The target is phosphoglycolate phosphatase from Lentisphaerota.

Target sequence: MIDLHSPQAFIFDLDGTLVDSEKFHVQALAQTMRELAGYELTPDDIEAFKGNTSRDLATRLAHRHGWALDIERVVQRKFELVYEVFRTEPFAGVCEFLQHWRGKTRFAVASNSPTHFVERVLRDLAVLDAVEVVCTVDDVTHRKPDPEMLHLVLDRLGLLAEQTLVFEDSLLGVQAALAANCPVVIVDTPASIEAGEPPAGLPTASWPELIAASSPR

Starting minibinder: MTNEEKFKRYLELFSKFYDDGDITKEEMSELLNLYYELSKTLEDEEQKEVLYEKMDYMSNFPF

Predicted starting complex, target first:
Amino acid sequence: MIDLHSPQAFIFDLDGTLVDSEKFHVQALAQTMRELAGYELTPDDIEAFKGNTSRDLATRLAHRHGWALDIERVVQRKFELVYEVFRTEPFAGVCEFLQHWRGKTRFAVASNSPTHFVERVLRDLAVLDAVEVVCTVDDVTHRKPDPEMLHLVLDRLGLLAEQTLVFEDSLLGVQAALAANCPVVIVDTPASIEAGEPPAGLPTASWPELIAASSPR
Amino acid sequence: MTNEEKFKRYLELFSKFYDDGDITKEEMSELLNLYYELSKTLEDEEQKEVLYEKMDYMSNFPF
């Protein structure tokens, strides 16, 4: 059972936690490979894309299939398509959760994305005014999984780690939270890690489950 | 434009995208075209490393 009522602040990750950004990258890469190689990405190809650059994936596919593929053109075209189609898309339940808790607890965001992108996303979600602290890759020397970003959030909030709850979907973010001694919940989204790679026993919840846990005790 | 001028412009546009967040559609197209051109023409190894590093960073950026 996740305790949403004891924390003095919620510290949110952005990509993969609040918003579904990965699907636009997958969509763009799939279109690029259709255009430039006449190739339909398989589910295995898409899974292999996670954690790898578009260059690495295209290079491996070209080698495997014996294509004379212009890799730099793939990289160029893929990004062009992402830029055209990307939009802020919250996961189902995110906006309801944020609306429920705004004004009831303090909000911070800790993200490996640059500040202007984070602020643009928060503005699109109509919650920028509700987020007291935004800490990003621009504010630190060492990004996640280093705890530096969360230490800075705690300092700016004036809180101890145990007074907060971190919401994360990624191994890197979970590692940062553990290193900072922050309680963390793993948010179950398509991008989230499976139990068994992070330390066992961390709470996991979907956004619908977090909304259900928001009812007063 | 020379490779040096193109590389300087590439870095300027990268900063406009990454640091400032207010790159126009035309400037993004210019950035991507400079990337491709430079990927074929740059000879300086240090500049080539920077070129690829920045593009890879943008390409894998969650946004």

All structures here are computed models, and the binding outcomes drawn from them are predictions, not measurements.

Q: Binder N60 touches target T53, while binder P62 touches target D15 and forms a backbone hydrogen bond with S21. How does the mutant N60S/P62Y compare with the starting design, our initial reference?

A: Predicted binding is essentially unchanged, so the reference stays. Y62 lies against target F79, Y83 and F117, but S60 has no steady partner, and backbone bonds to target H25 and H116 disappear. Gains and losses may cancel.

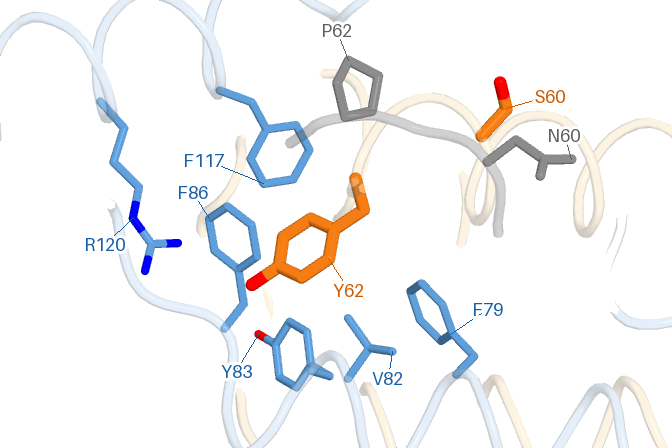
N60S and P62Y near target F79, Y83 and F117, with the old binder overlaid on the new pose (old side chains gray, new orange, target residues blue). Dashes in these pictures mark polar contacts in a single prediction; the text counts only contacts that most of the models share.

Q: Binder L32 contacts target Q76, F79 and E80, and binder Y35 hydrogen-bonds to target R55 and E72. What do L32Y and Y35F do?

A: Predicted binding is far weaker. The model finds no reliable placement for this mutant, leaving no contacts to explain why.

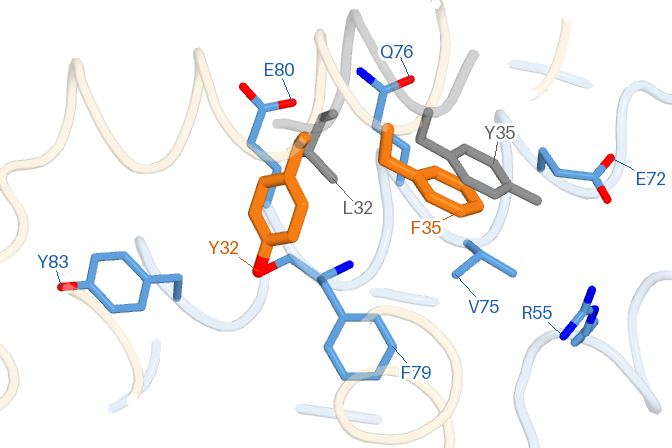
L32Y and Y35F beside target R55, E72, Q76 and F79.

Q: Binder G21 grazes target H116, and binder D56 forms a salt bridge with target R55. What follows from G21M and D56Q?

A: The pair is predicted to diminish binding. M21 settles against target H116, but neutral Q56 only brushes target T53. Losing the salt bridge plausibly outweighs the added packing.

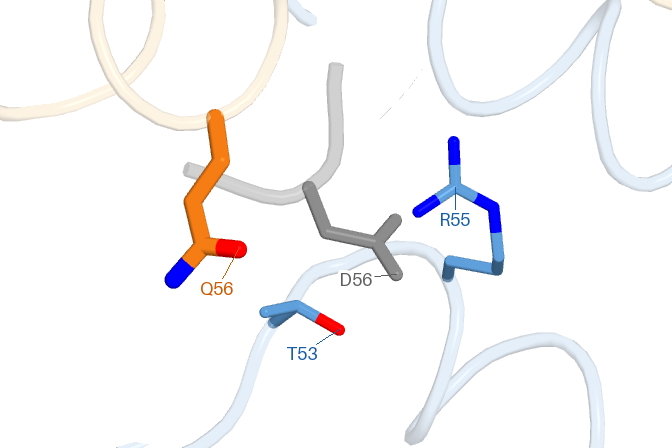
D56Q with target T53 and R55.

Q: Binder D20 lightly touches target H116, and binder Y57 skims target V137 and R143. How do D20E and Y57M fare?

A: This mutant is predicted to bind better and becomes the reference. E20 still only grazes target H116, and M57 has no lasting contact. Elsewhere, binder K25 and P62 gain packing against target Y83 and F86, respectively, while other contacts vanish. No clear cause emerges.

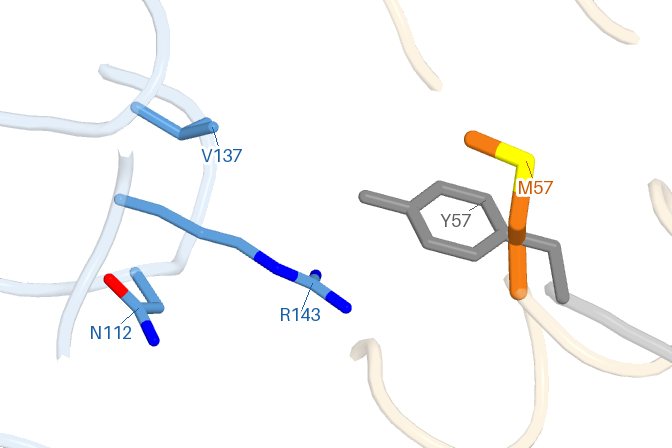
Y57M with target N112, V137 and R143.

Q: Binder M28 rests on target Y83, and binder L32 meets target Q76, F79 and E80. What happens with M28L and L32F?

A: They are predicted to destabilize the complex greatly. Both positions keep their partners and L28 adds target F79, but binder N33 loses its hydrogen bond to target Q76. These modest changes hardly explain so large a drop.

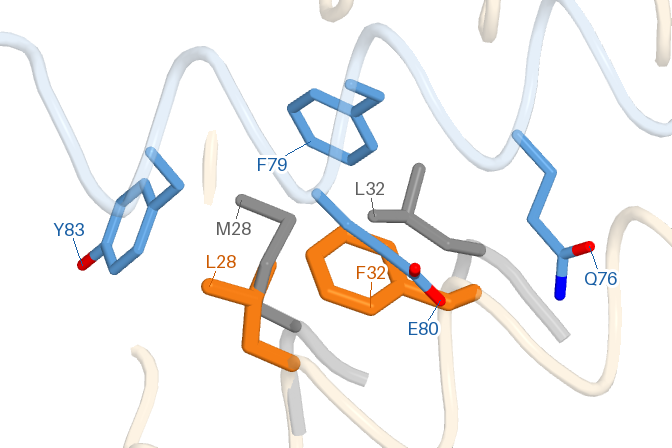
M28L and L32F with target Q76, F79, E80 and Y83.

Q: Binder K25 leans on target Y83. Binder Y36 hydrogen-bonds to target D70 and lies along E72, R73 and Q76. What is the effect of K25R and Y36F?

A: Predicted binding is much weaker. R25 makes no steady contact, and F36 scarcely reaches target Q76. The tyrosine hydroxyl may anchor the ring on this polar patch, though either mutation could be responsible.

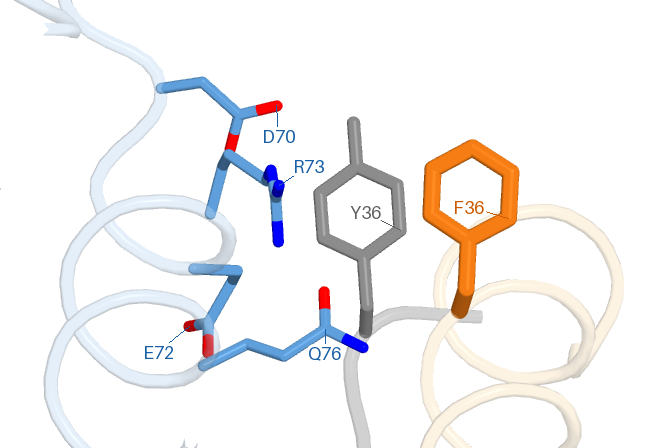
Y36F with target D70, E72, R73 and Q76.

Q: Binder F17 now just brushes target H116, while binder M55 sits against target V75 and F79. What about F17L with M55I?

A: Together they are predicted to boost binding, and both enter the reference. L17 packs against target F117 and I55 against target F79, while binder Y18 gains a hydrogen bond to target D138. Compact aliphatic side chains may seat the first and third helices better.

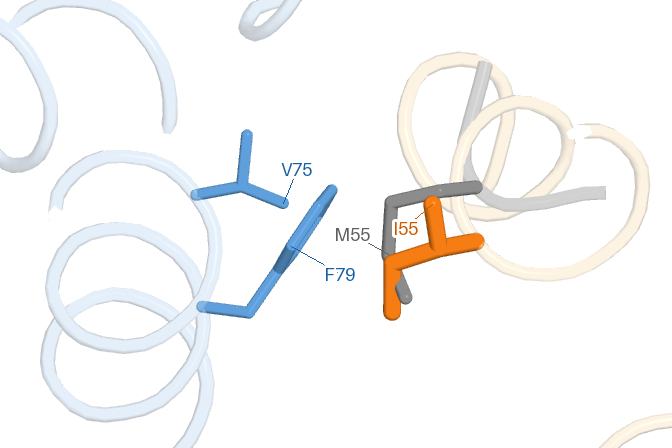
M55I with target V75 and F79.

Q: Binder Y36 covers the patch around target D70, and binder M58 touches target F79. How does Y36V/M58F compare?

A: It is predicted to bind far worse. No trustworthy pose emerges, so the cause is uncertain, although valine lacks both the reach and the hydroxyl of tyrosine.

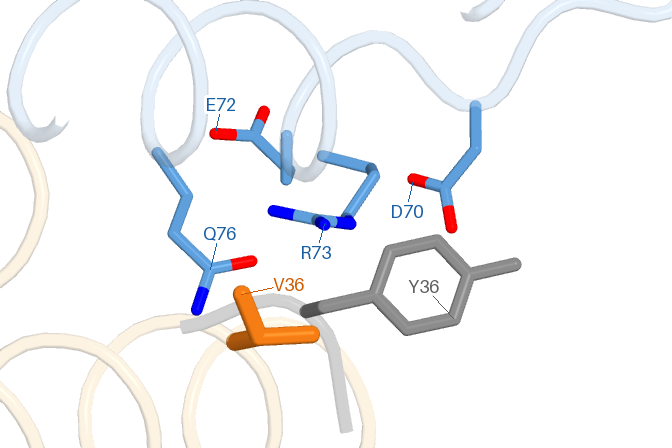
Y36V with target D70, E72, R73 and Q76.

Q: Binder I23 makes a backbone hydrogen bond with target Y83. Binder S59 touches target T53 and bonds to the backbone of S54. What comes of I23V and S59D?

A: They are predicted to stabilize the complex and are carried forward. V23 preserves the backbone bond. D59 keeps serine's contacts and adds a salt bridge to target K78, further hydrogen bonding to S54, and packing against S54 and F79. The complementary charge probably helps, though it is not tested alone.

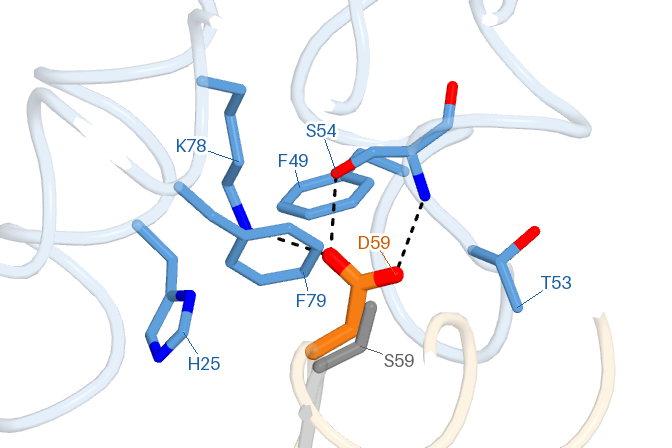
S59D with target T53, S54, K78 and F79.

Q: Binder M28 contacts target Y83, and binder I55 currently meets target V75 and F79. What do M28I and I55F bring?

A: Much weaker binding is predicted. Both positions retain their partners, yet binder L17 and Y18 lose hold of target F117 and D138. Altered shapes in the hydrophobic center may displace the first helix.

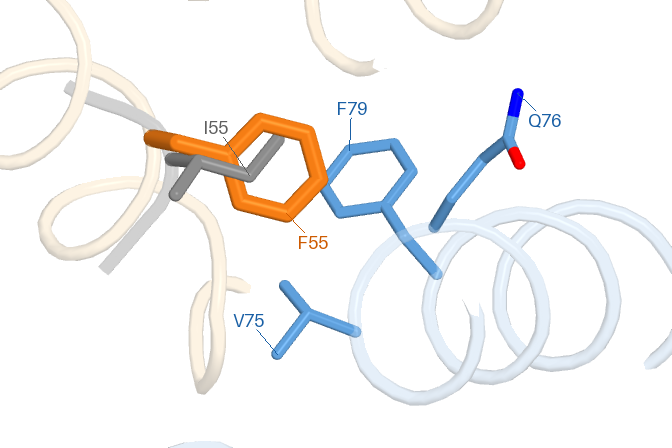
I55F with target V75, Q76 and F79.

Q: Binder M28 lies on target Y83, and the binder's terminal F63 nestles among target H25, F79, V82 and F86. How do M28R and F63Y perform?

A: The mutant is predicted to bind worse. R28 keeps target Y83 and bonds to the backbone of F79. Y63 contacts target Y83, F86 and F117 and hydrogen-bonds to R120. These new polar bonds may not repay the packing lost at target H25, F79 and V82.

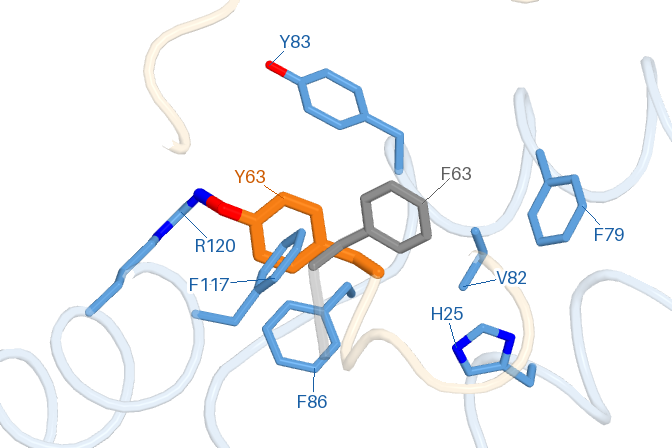
F63Y with target H25, F79, V82, F86 and R120.

Q: Binder L32 packs against target F79 and E80, and binder Y36 bonds to target D70. What results from L32V and Y36D?

A: The mutations are predicted to diminish binding sharply. The binder shifts, with V32 against target R73 and D36 near target D70. Repulsion between the carboxylates probably compounds the loss of tyrosine.

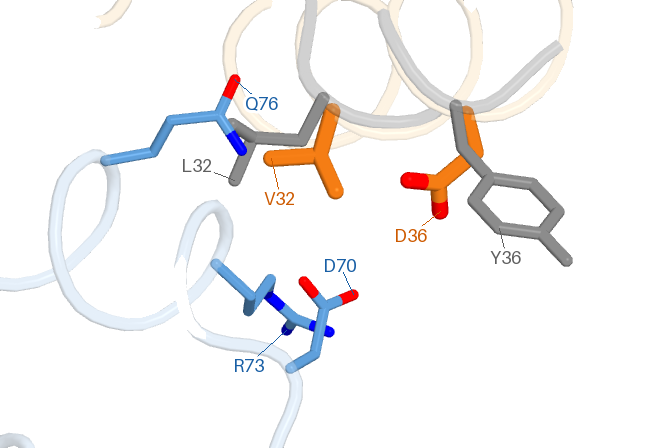
L32V and Y36D near target D70, R73 and Q76, with the old binder overlaid on the new pose.

Q: Binder Y18 touches target P114 and hydrogen-bonds to D138, while binder M58 meets target F79. How does Y18K/M58A fare?

A: Predicted binding is far weaker. The pose moves, and although A58 still touches target F79, K18 only skims target T115 and D138. Lysine's charge may be a poor substitute for the ring's packing, and alanine's small size could also contribute.

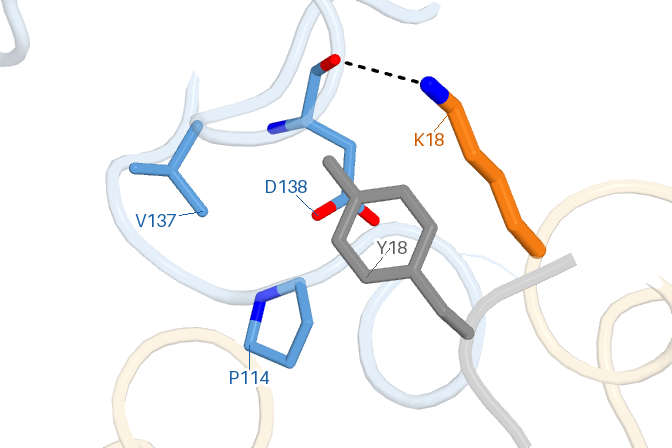
Y18K with target P114, V137 and D138.

Q: Binder L32 and F63 both touch target F79, with F63 also meeting target H25, V82 and F86. What happens with L32N and F63L?

A: The pair is predicted to destabilize the complex severely. N32 hydrogen-bonds to target Q76 but leaves F79, and L63 merely grazes target N112. Lost hydrophobic packing is a likely cause.

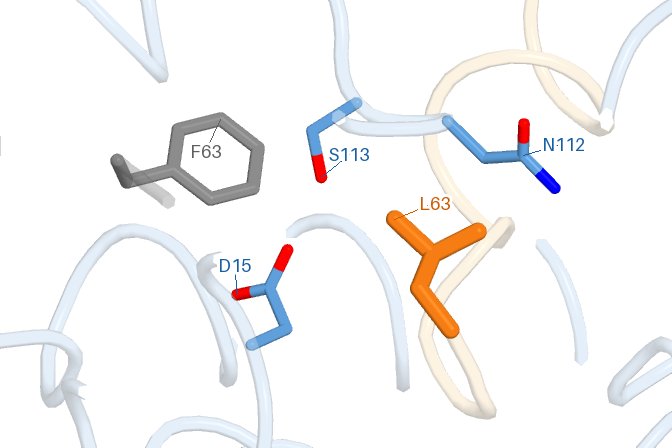
F63L near target D15, N112 and S113, with the old binder overlaid on the new pose.

Q: Binder L32 rests on target F79 and E80, and binder Y36 spans target D70, E72, R73 and Q76. What do L32Y and Y36F do together?

A: This mutant is predicted to bind much worse. Y32 keeps leucine's partners and bonds to the backbone of target F79, while F36 loses target D70 but retains the rest. The missing hydroxyl, extra bulk at position 32, or both may be responsible.

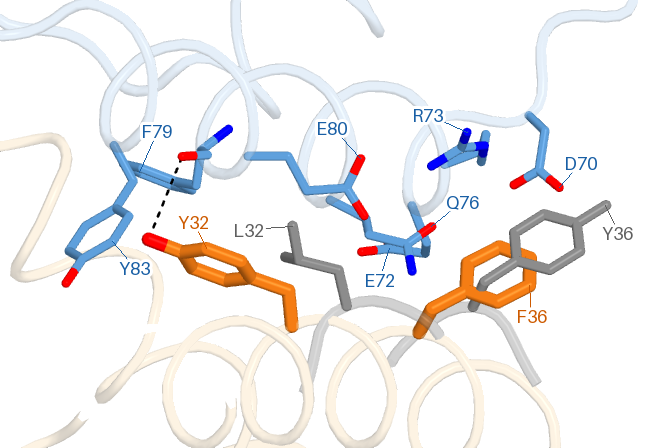
L32Y and Y36F with target D70, E72, R73, Q76, F79 and E80.

The best design carries F17L, D20E, I23V, M55I, Y57M and S59D. Its interface is confidently modeled, and it is predicted to bind far better than the start.

Final sequence: MTNEEKFKRYLELFSKLYDEGDVTKEEMSELLNLYYELSKTLEDEEQKEVLYEKIDMMDNFPF

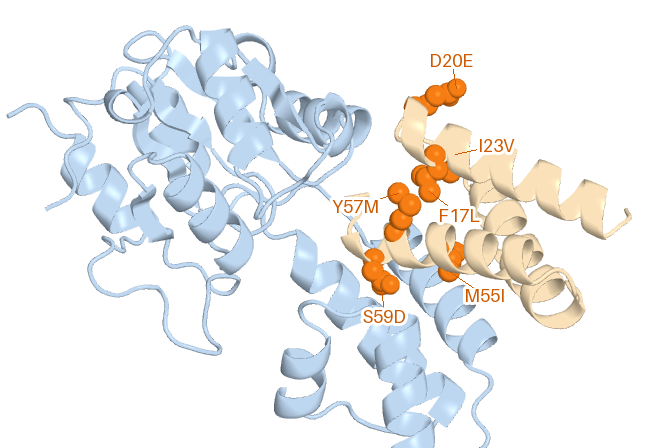
The final complex, with the target pale blue, the binder pale orange and the changed side chains as orange spheres.

The predictions favor a binder that covers target V75, F79, Y83, F86 and F117 with well-fitted hydrophobic side chains: nonaromatic L17, M28, L32, I55 and M58 on the helices, and aromatic F61 and F63 on the tail. Around these, they favor binder tyrosines at 18 and 36, hydrogen-bonded to target D138 and D70, and binder aspartates at 56 and 59, paired with target R55 and K78.

They disfavor replacing binder M28, L32 or Y36, even conservatively, as well as a ring at 55, loss of the rings at 18 and 63, and a negative charge beside target D70. Because the mutations come in pairs, each preference at a single position remains an inference.